The target was an acyl carrier protein from a Rhodospirillaceae bacterium.

Target sequence: MATGTDHQPSPDTFAALYEVIGGFNKTGTVLTPGTRFSEDLNFDSLVVMEFVAEVEDRFDISVPLNLLPDIATIADFAVALEKIVAEDRR

Starting nanobody, numbered sequentially along the chain: QVQLVESGGGLVQAGGSLRLSCAASGRTSSIAIMGWFRQAPGKERESVAAIRFSNDMLHYADSVKGRFTISRDNSKNTVYLQMNSLKPEDTAVYYCAAKLRGSDRPGSEYDYWGQGTQVTVSS

Co-folded model of the target and the binder:
């Protein structure tokens, strides 16, 4: 039995994340699905908190704390974000 | 409109403790993050601690980890900074700041700031 259709995040999810990340992207790094928050964007823990808060506001969701340690790239976040949004479709 | 009022600053001997309070009033339901910042004479303002209201995610500057604790009281719209094991280098004006949901300011900018409270740690 197939597990679902969530193998790749949608282009709309990436576009929304790029808009939010743009407010924190002071060096003008080119954003791709493989861009890493720490190594490529230099996000520290405060910037991560601020970024997550903006994502929560934009998507009207709550991001569980236990997901953040497993997220390194924009694609990782996009996958997690789509799962959260799908669960909120009640 | 949100107003932030800090209290609890003062003079304390090294090794001592203080608790700062930041009371928020006005349209407080729109607050996403509250943080404590400090500025010592001749230095740039730096973050000290922050708390995200949706899930109590916490941030601490490396210089204060293990000594300072940020917390909040949901019933009072108040955020606290418990400062233990104070050192002379903790001497600064401490500011409370709030970042709102739906803010149109760029990413890391905070929307409202308190007037600050002086903390002086003597040896």
């Amino acid at each position: 039995m197939a597990t679902g259709t969530d193998h790749q995040p949608s282009p709309d999810t990436f576009a929304a994340l790029y808009e939010v990340i743009g407010g924190f992207n002071k060096t003008g790094t080119v954003l791709t699905p493989g861009t890493r928050f720490s190594e490529d964007l230099n996000f520290d823990s405060l910037v991560v908190m601020e970024f997550v808060a903006e994502v929560e506001d934009r998507f009207d969701i709550s991001v569980p704390l236990n997901l953040l340690p497993d997220i390194a790239t924009i694609a990782d976040f996009a996958v997690a974000l789509e799962k959260i949004v799908a669960e909120d479709r009640r | 409109q949100v107003q932030l009022v800090e209290s609890g600053g003062g003079l304390v001997q090294a090794g001592g403790s203080l608790r700062l309070s930041c009371a928020a009033s006005g349209r407080t339901s729109s607050i996403a993050i509250m943080g404590w910042f400090r500025q010592a004479p001749g230095k740039e303002r730096e973050s000290v601690a922050a708390i995200r209201f949706s899930n109590d995610m916490l941030h601490y500057a490396d210089s204060v980890k293990g000594r300072f604790t940020i917390s909040r009281d949901n019933s009072k719209n108040t955020v606290y900074l418990q400062m233990n094991s104070l050192k002379p280098e903790d001497t600064a004006v401490y500011y409370c700041a709030a970042k709102l949901r739906g803010s149109d300011r760029p990413g890391s900018e905070y929307d409202y700031w308190g007037q600050g409270t002086q903390v002086t740690v003597s040896s």

All structures and binding outcomes described here were computed by a model, and none was measured.

## Round 1: A50V

A50, in the binder's CDR2, rested against target M49. Mutation to valine was predicted to be harmful, and the starting design remained the template. V50 reached both L46 and M49 of the target, but binder N55 lost its hydrogen bond to the backbone of target V63. The extra bulk may have shifted CDR2.

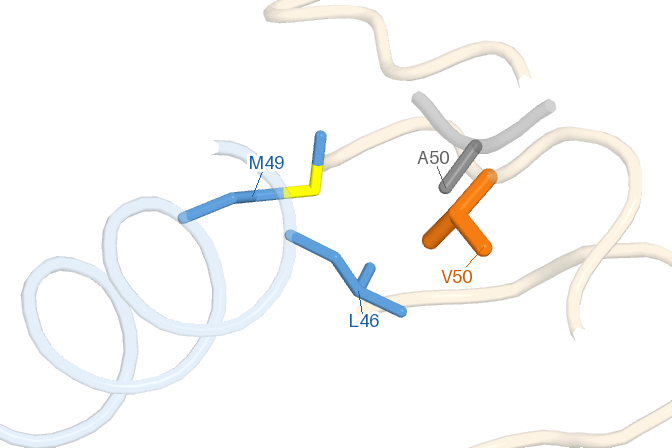
A50V with target L46 and M49, showing the old side chain in gray, the new one in orange and target residues in blue. In every panel, a dashed line is a polar contact in that particular model; a bond that most other predictions lack is treated as absent in the text.

## Round 2: R101T

R101 in CDR3 only grazed target D57 and D60. Threonine scored about level with the template and was not adopted. It kept a marginal contact with D57, suggesting that the arginine's charge contributed little in this template.

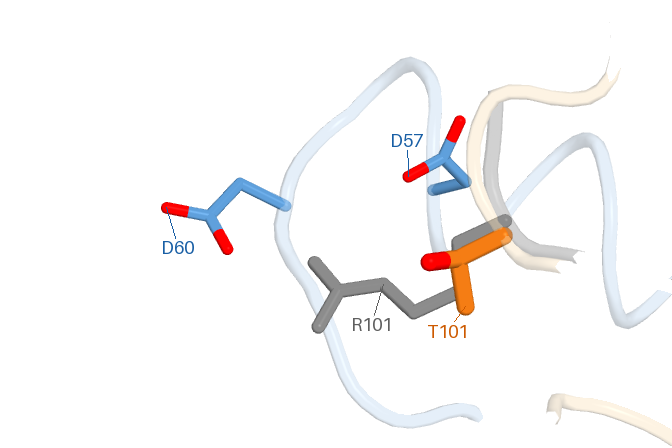
R101T beside target D57 and D60.

## Round 3: S108L

The hydroxyl of CDR3 residue S108 was hydrogen-bonded to target E50. Leucine was predicted to be severely damaging, and the model could not place the mutant reliably. Leucine probably both removed the bond and pushed nonpolar bulk against the carboxylate.

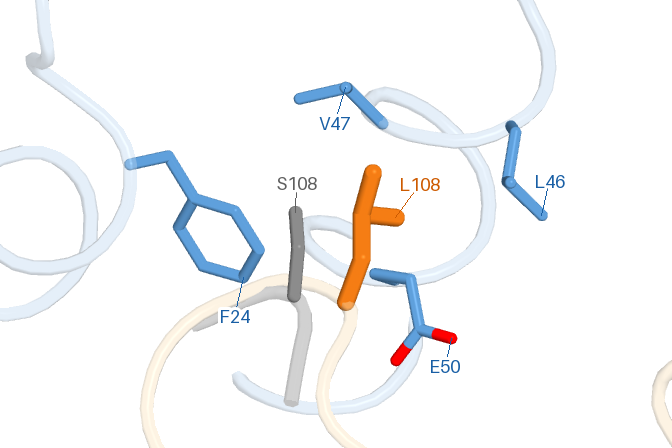
S108L with target F24, L46, V47 and E50.

## Round 4: G107H

G107 in CDR3 lay just within reach of target G23, F24 and E54. With histidine there, the design scored far below the template. No dependable complex emerged, possibly because the loop passed too close to the target to admit a ring.

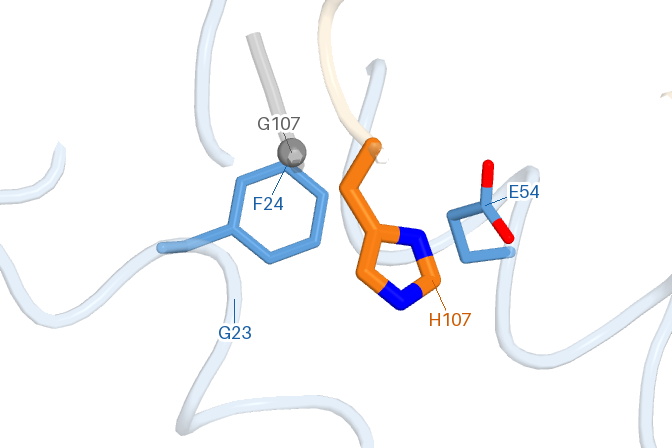
G107H near target G23, F24 and E54.

## Round 5: Y110R

Y110 in CDR3 lay against target E50 and hydrogen-bonded to it. Arginine was computed to be unfavorable. Despite its complementary charge, R110 made no stable target contact. Binder K99 came to rest on target E50 but lost its salt bridge to E54, and binder S108 lost its bond to E50. The tyrosine may therefore have helped position its neighbors.

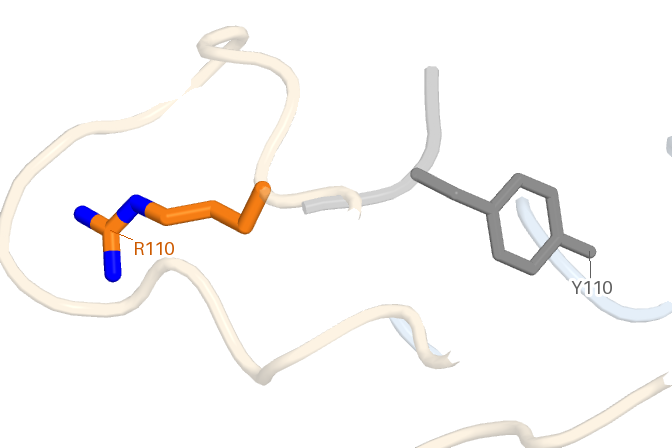
Y110R, with the old binder superimposed on the new pose and no target residue near enough to draw.

## Round 6: L58G

L58 in CDR2 made only glancing contact with target M49. Removing its side chain left the design much less likely to bind, by the model, and its placement uncertain. So slight a contact did not explain the result; glycine may have loosened the strand carrying binder M57 and H59.

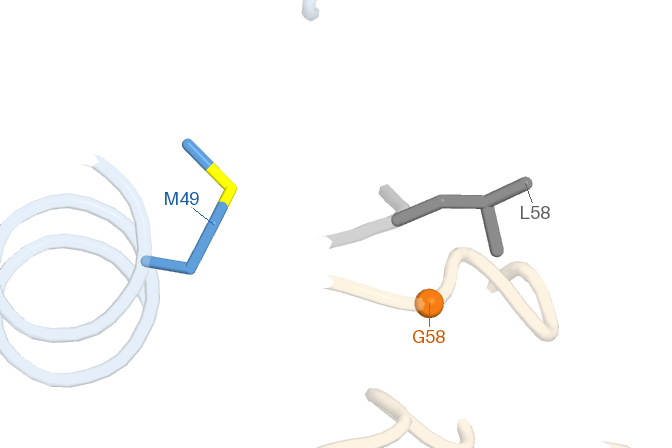
L58G alongside target M49.

## Round 7: K99H

K99 in CDR3 leaned on target E54 and formed a salt bridge with it. Histidine was predicted to be very harmful, with no trustworthy binding geometry. Being shorter and mostly uncharged, it probably could not sustain the ion pair.

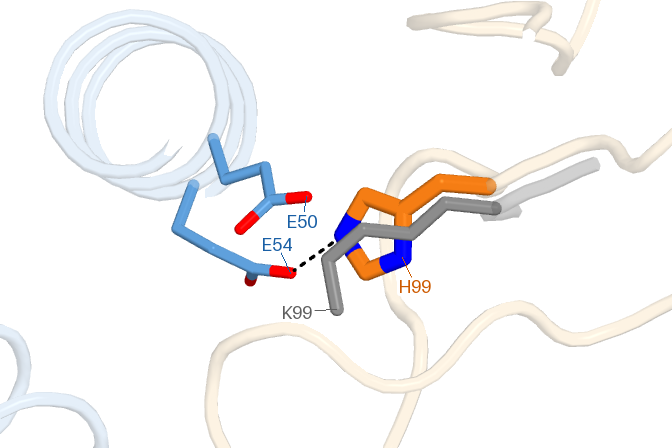
K99H with target E50 and E54.

## Round 8: S108N

Binder S108, a hydrogen-bond donor to target E50, was next changed to asparagine. The mutant scored far below the template and could not be positioned with confidence. Since polar and nonpolar replacements both fared badly, serine's small size probably mattered along with its hydroxyl.

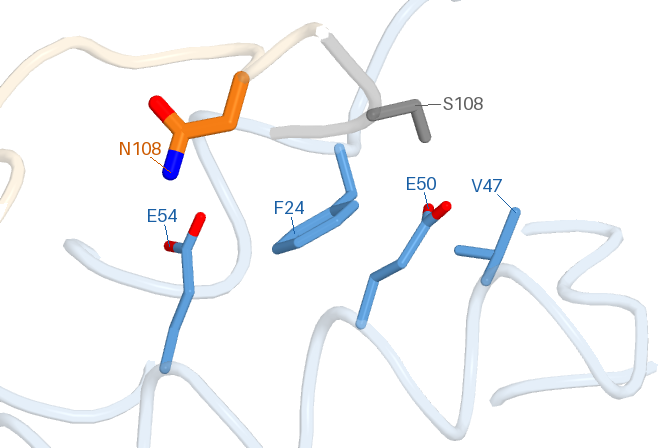
S108N superimposed on the template's pose, with target F24, V47, E50 and E54.

## Round 9: G107Q

Glutamine replaced binder G107, which skimmed target G23, F24 and E54. This was computed to be strongly unfavorable, and the binding mode was unresolved. As with histidine, the likely cause was a lack of room or a backbone shape that required glycine.

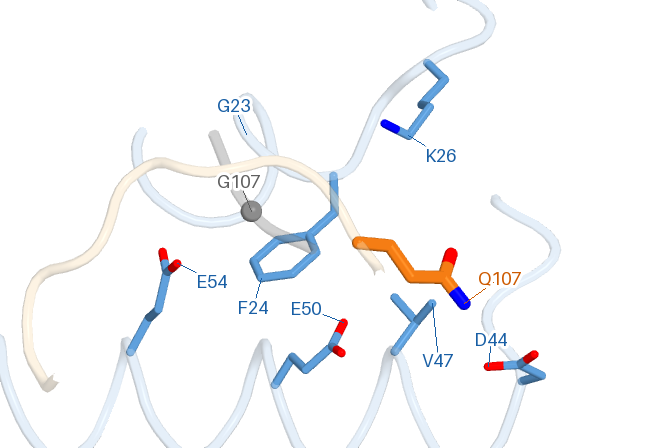
G107Q superimposed on the template's pose, with nearby target residues including G23, F24, E50 and E54.

## Round 10: G102Y

G102 in CDR3 hydrogen-bonded to target D57 through its backbone. Tyrosine was predicted to be advantageous, and the G102Y design became the template. Y102 kept the backbone bond and laid its side chain against D57. The added surface apparently outweighed losses elsewhere: the contact of binder I33 with target A53, and the hydrogen bonds from binder S54 and N55 to target E56 and V63, respectively.

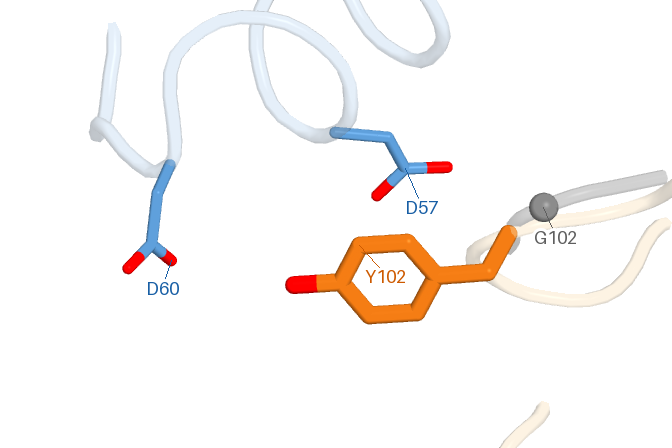
G102Y beside target D57 and D60.

## Round 11: M57R

M57 in CDR2 nestled among target M49, L65 and L68. Arginine scored far below the G102Y template, and no reliable complex was obtained. Burying a charge in this hydrophobic patch was probably costly.

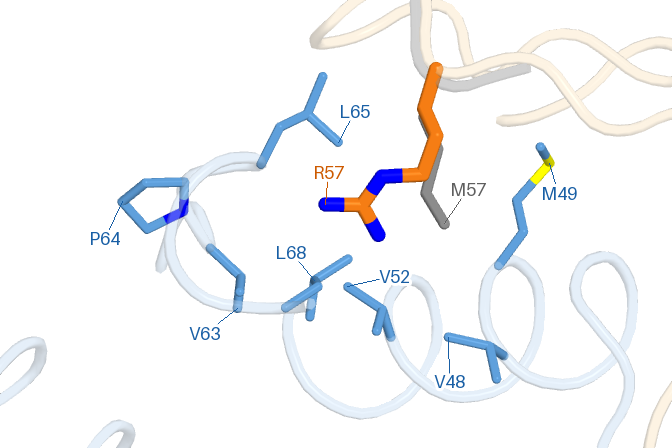
M57R superimposed on the template's pose, with target residues including V48, M49, L65 and L68.

## Round 12: H59D

H59 in CDR2 hydrogen-bonded to target S45 and to the backbone of target L46, and also rested on L46. Aspartate was predicted to be highly damaging, leaving the binder's orientation in doubt. It may have been too short to keep these contacts, and it added negative charge facing an acidic target.

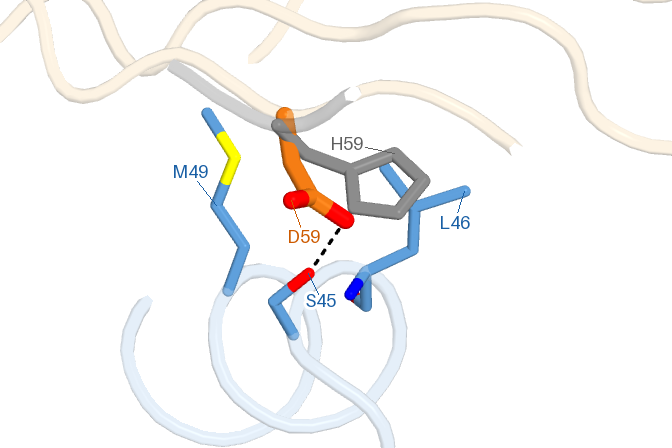
H59D with target S45, L46 and M49.

## Round 13: Y110Q

Glutamine was substituted for binder Y110, which covered and hydrogen-bonded to target E50. By the model, the mutant was far less likely to bind. Q110 only brushed E50, binder S108 lost its bond to that residue, and target E54 lost its salt bridge to binder K99 and its bond to the backbone of binder G107. Contacts gained by binder N55 and M57, with target V63 and V48 respectively, did not compensate. As with arginine, removing the ring seemed to unsettle the CDR3 polar network.

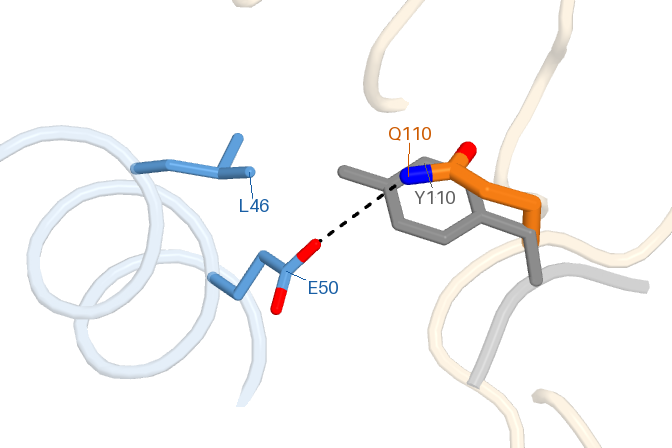
Y110Q near target L46 and E50.

## Round 14: H59N

Binder H59, the partner of target S45 and L46, was mutated to asparagine. The change was computed to be very unfavorable and gave no well-defined complex. Because asparagine is neutral, charge alone could not explain both mutations here; the reach and shape of the histidine ring probably mattered.

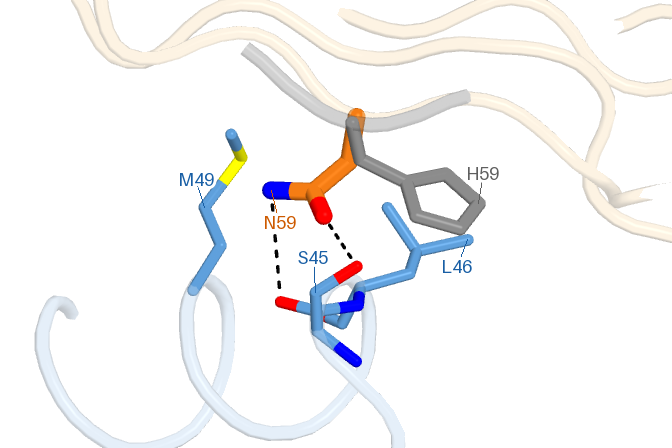
H59N with target S45, L46 and M49.

## Round 15: R52L

In the template, CDR2 residue R52 lay against target M49 and formed a salt bridge with target E56. Leucine scored far above it, making R52L+G102Y the new template. The salt bridge was gone, but L52 fitted against target M49, V52 and A53, and the contacts of binder I33, S54 and N55 lost in round 10 returned. A compact hydrophobic side chain likely suited this nonpolar helix face and let neighboring residues settle.

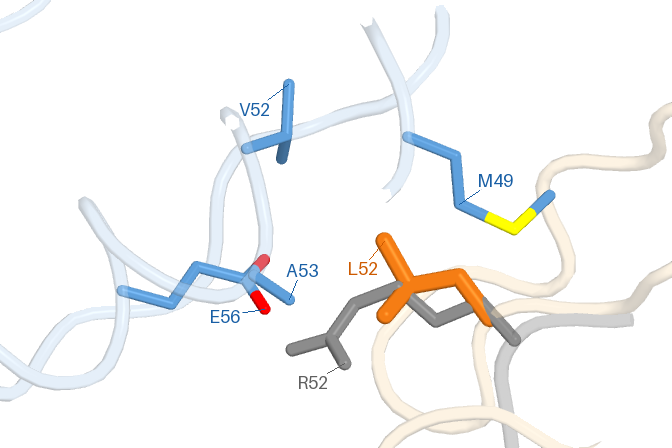
R52L with target M49, V52, A53 and E56.

## Round 16: I33N

I33 in CDR1 pressed against target M49, E50 and A53. Asparagine was predicted to be harmful and was not kept. N33 retained only faint contact with M49 and A53, and binder G107 lost its backbone bond to target E54. A polar amide was probably a poor match for this largely nonpolar surface.

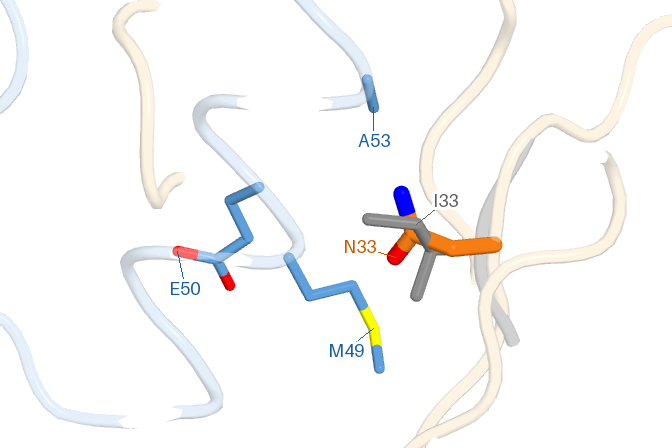
I33N beside target M49, E50 and A53.

## Final design and target preferences

The best design was R52L+G102Y, which scored far above the starting nanobody and had a confidently predicted interface.

Final sequence: QVQLVESGGGLVQAGGSLRLSCAASGRTSSIAIMGWFRQAPGKERESVAAILFSNDMLHYADSVKGRFTISRDNSKNTVYLQMNSLKPEDTAVYYCAAKLRYSDRPGSEYDYWGQGTQVTVSS

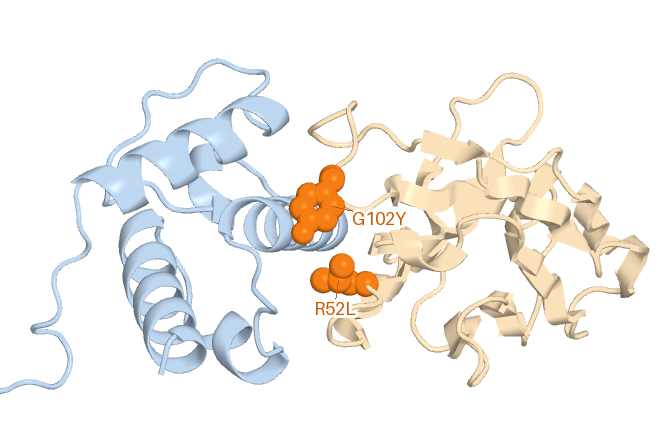
The final complex, with the target in pale blue, the binder in pale orange and the side chains introduced by R52L+G102Y as orange spheres.

The predictions favored a hydrophobic center around target M49, supplied by binder I33, A50, L52 and M57, with M57 extending to target V48, L65 and L68. Leucine was strongly preferred at binder position 52, even at the cost of a salt bridge. Around this center, binder H59 hydrogen-bonded to target S45 and L46, while binder S54 and N55 bonded to target E56 and V63.

Along the target's acidic residues, the model favored precisely placed CDR3 partners: a small hydroxyl at S108 and an aromatic one at Y110 for target E50, a long cation at K99 and the G107 backbone for target E54, and the backbone and ring of Y102 for target D57. Binder R101 also formed a salt bridge with D57 in the final design, although replacing it in the starting template had been predicted to be tolerated.

The predictions argued against polar or charged replacements at binder positions 33 and 57, added bulk at 50, 107 and 108, glycine at 58, histidine at 99, and loss of the rings at 59 and 110. Although the target was acidic, they favored close fit and an intact hydrogen-bond network over extra positive charge.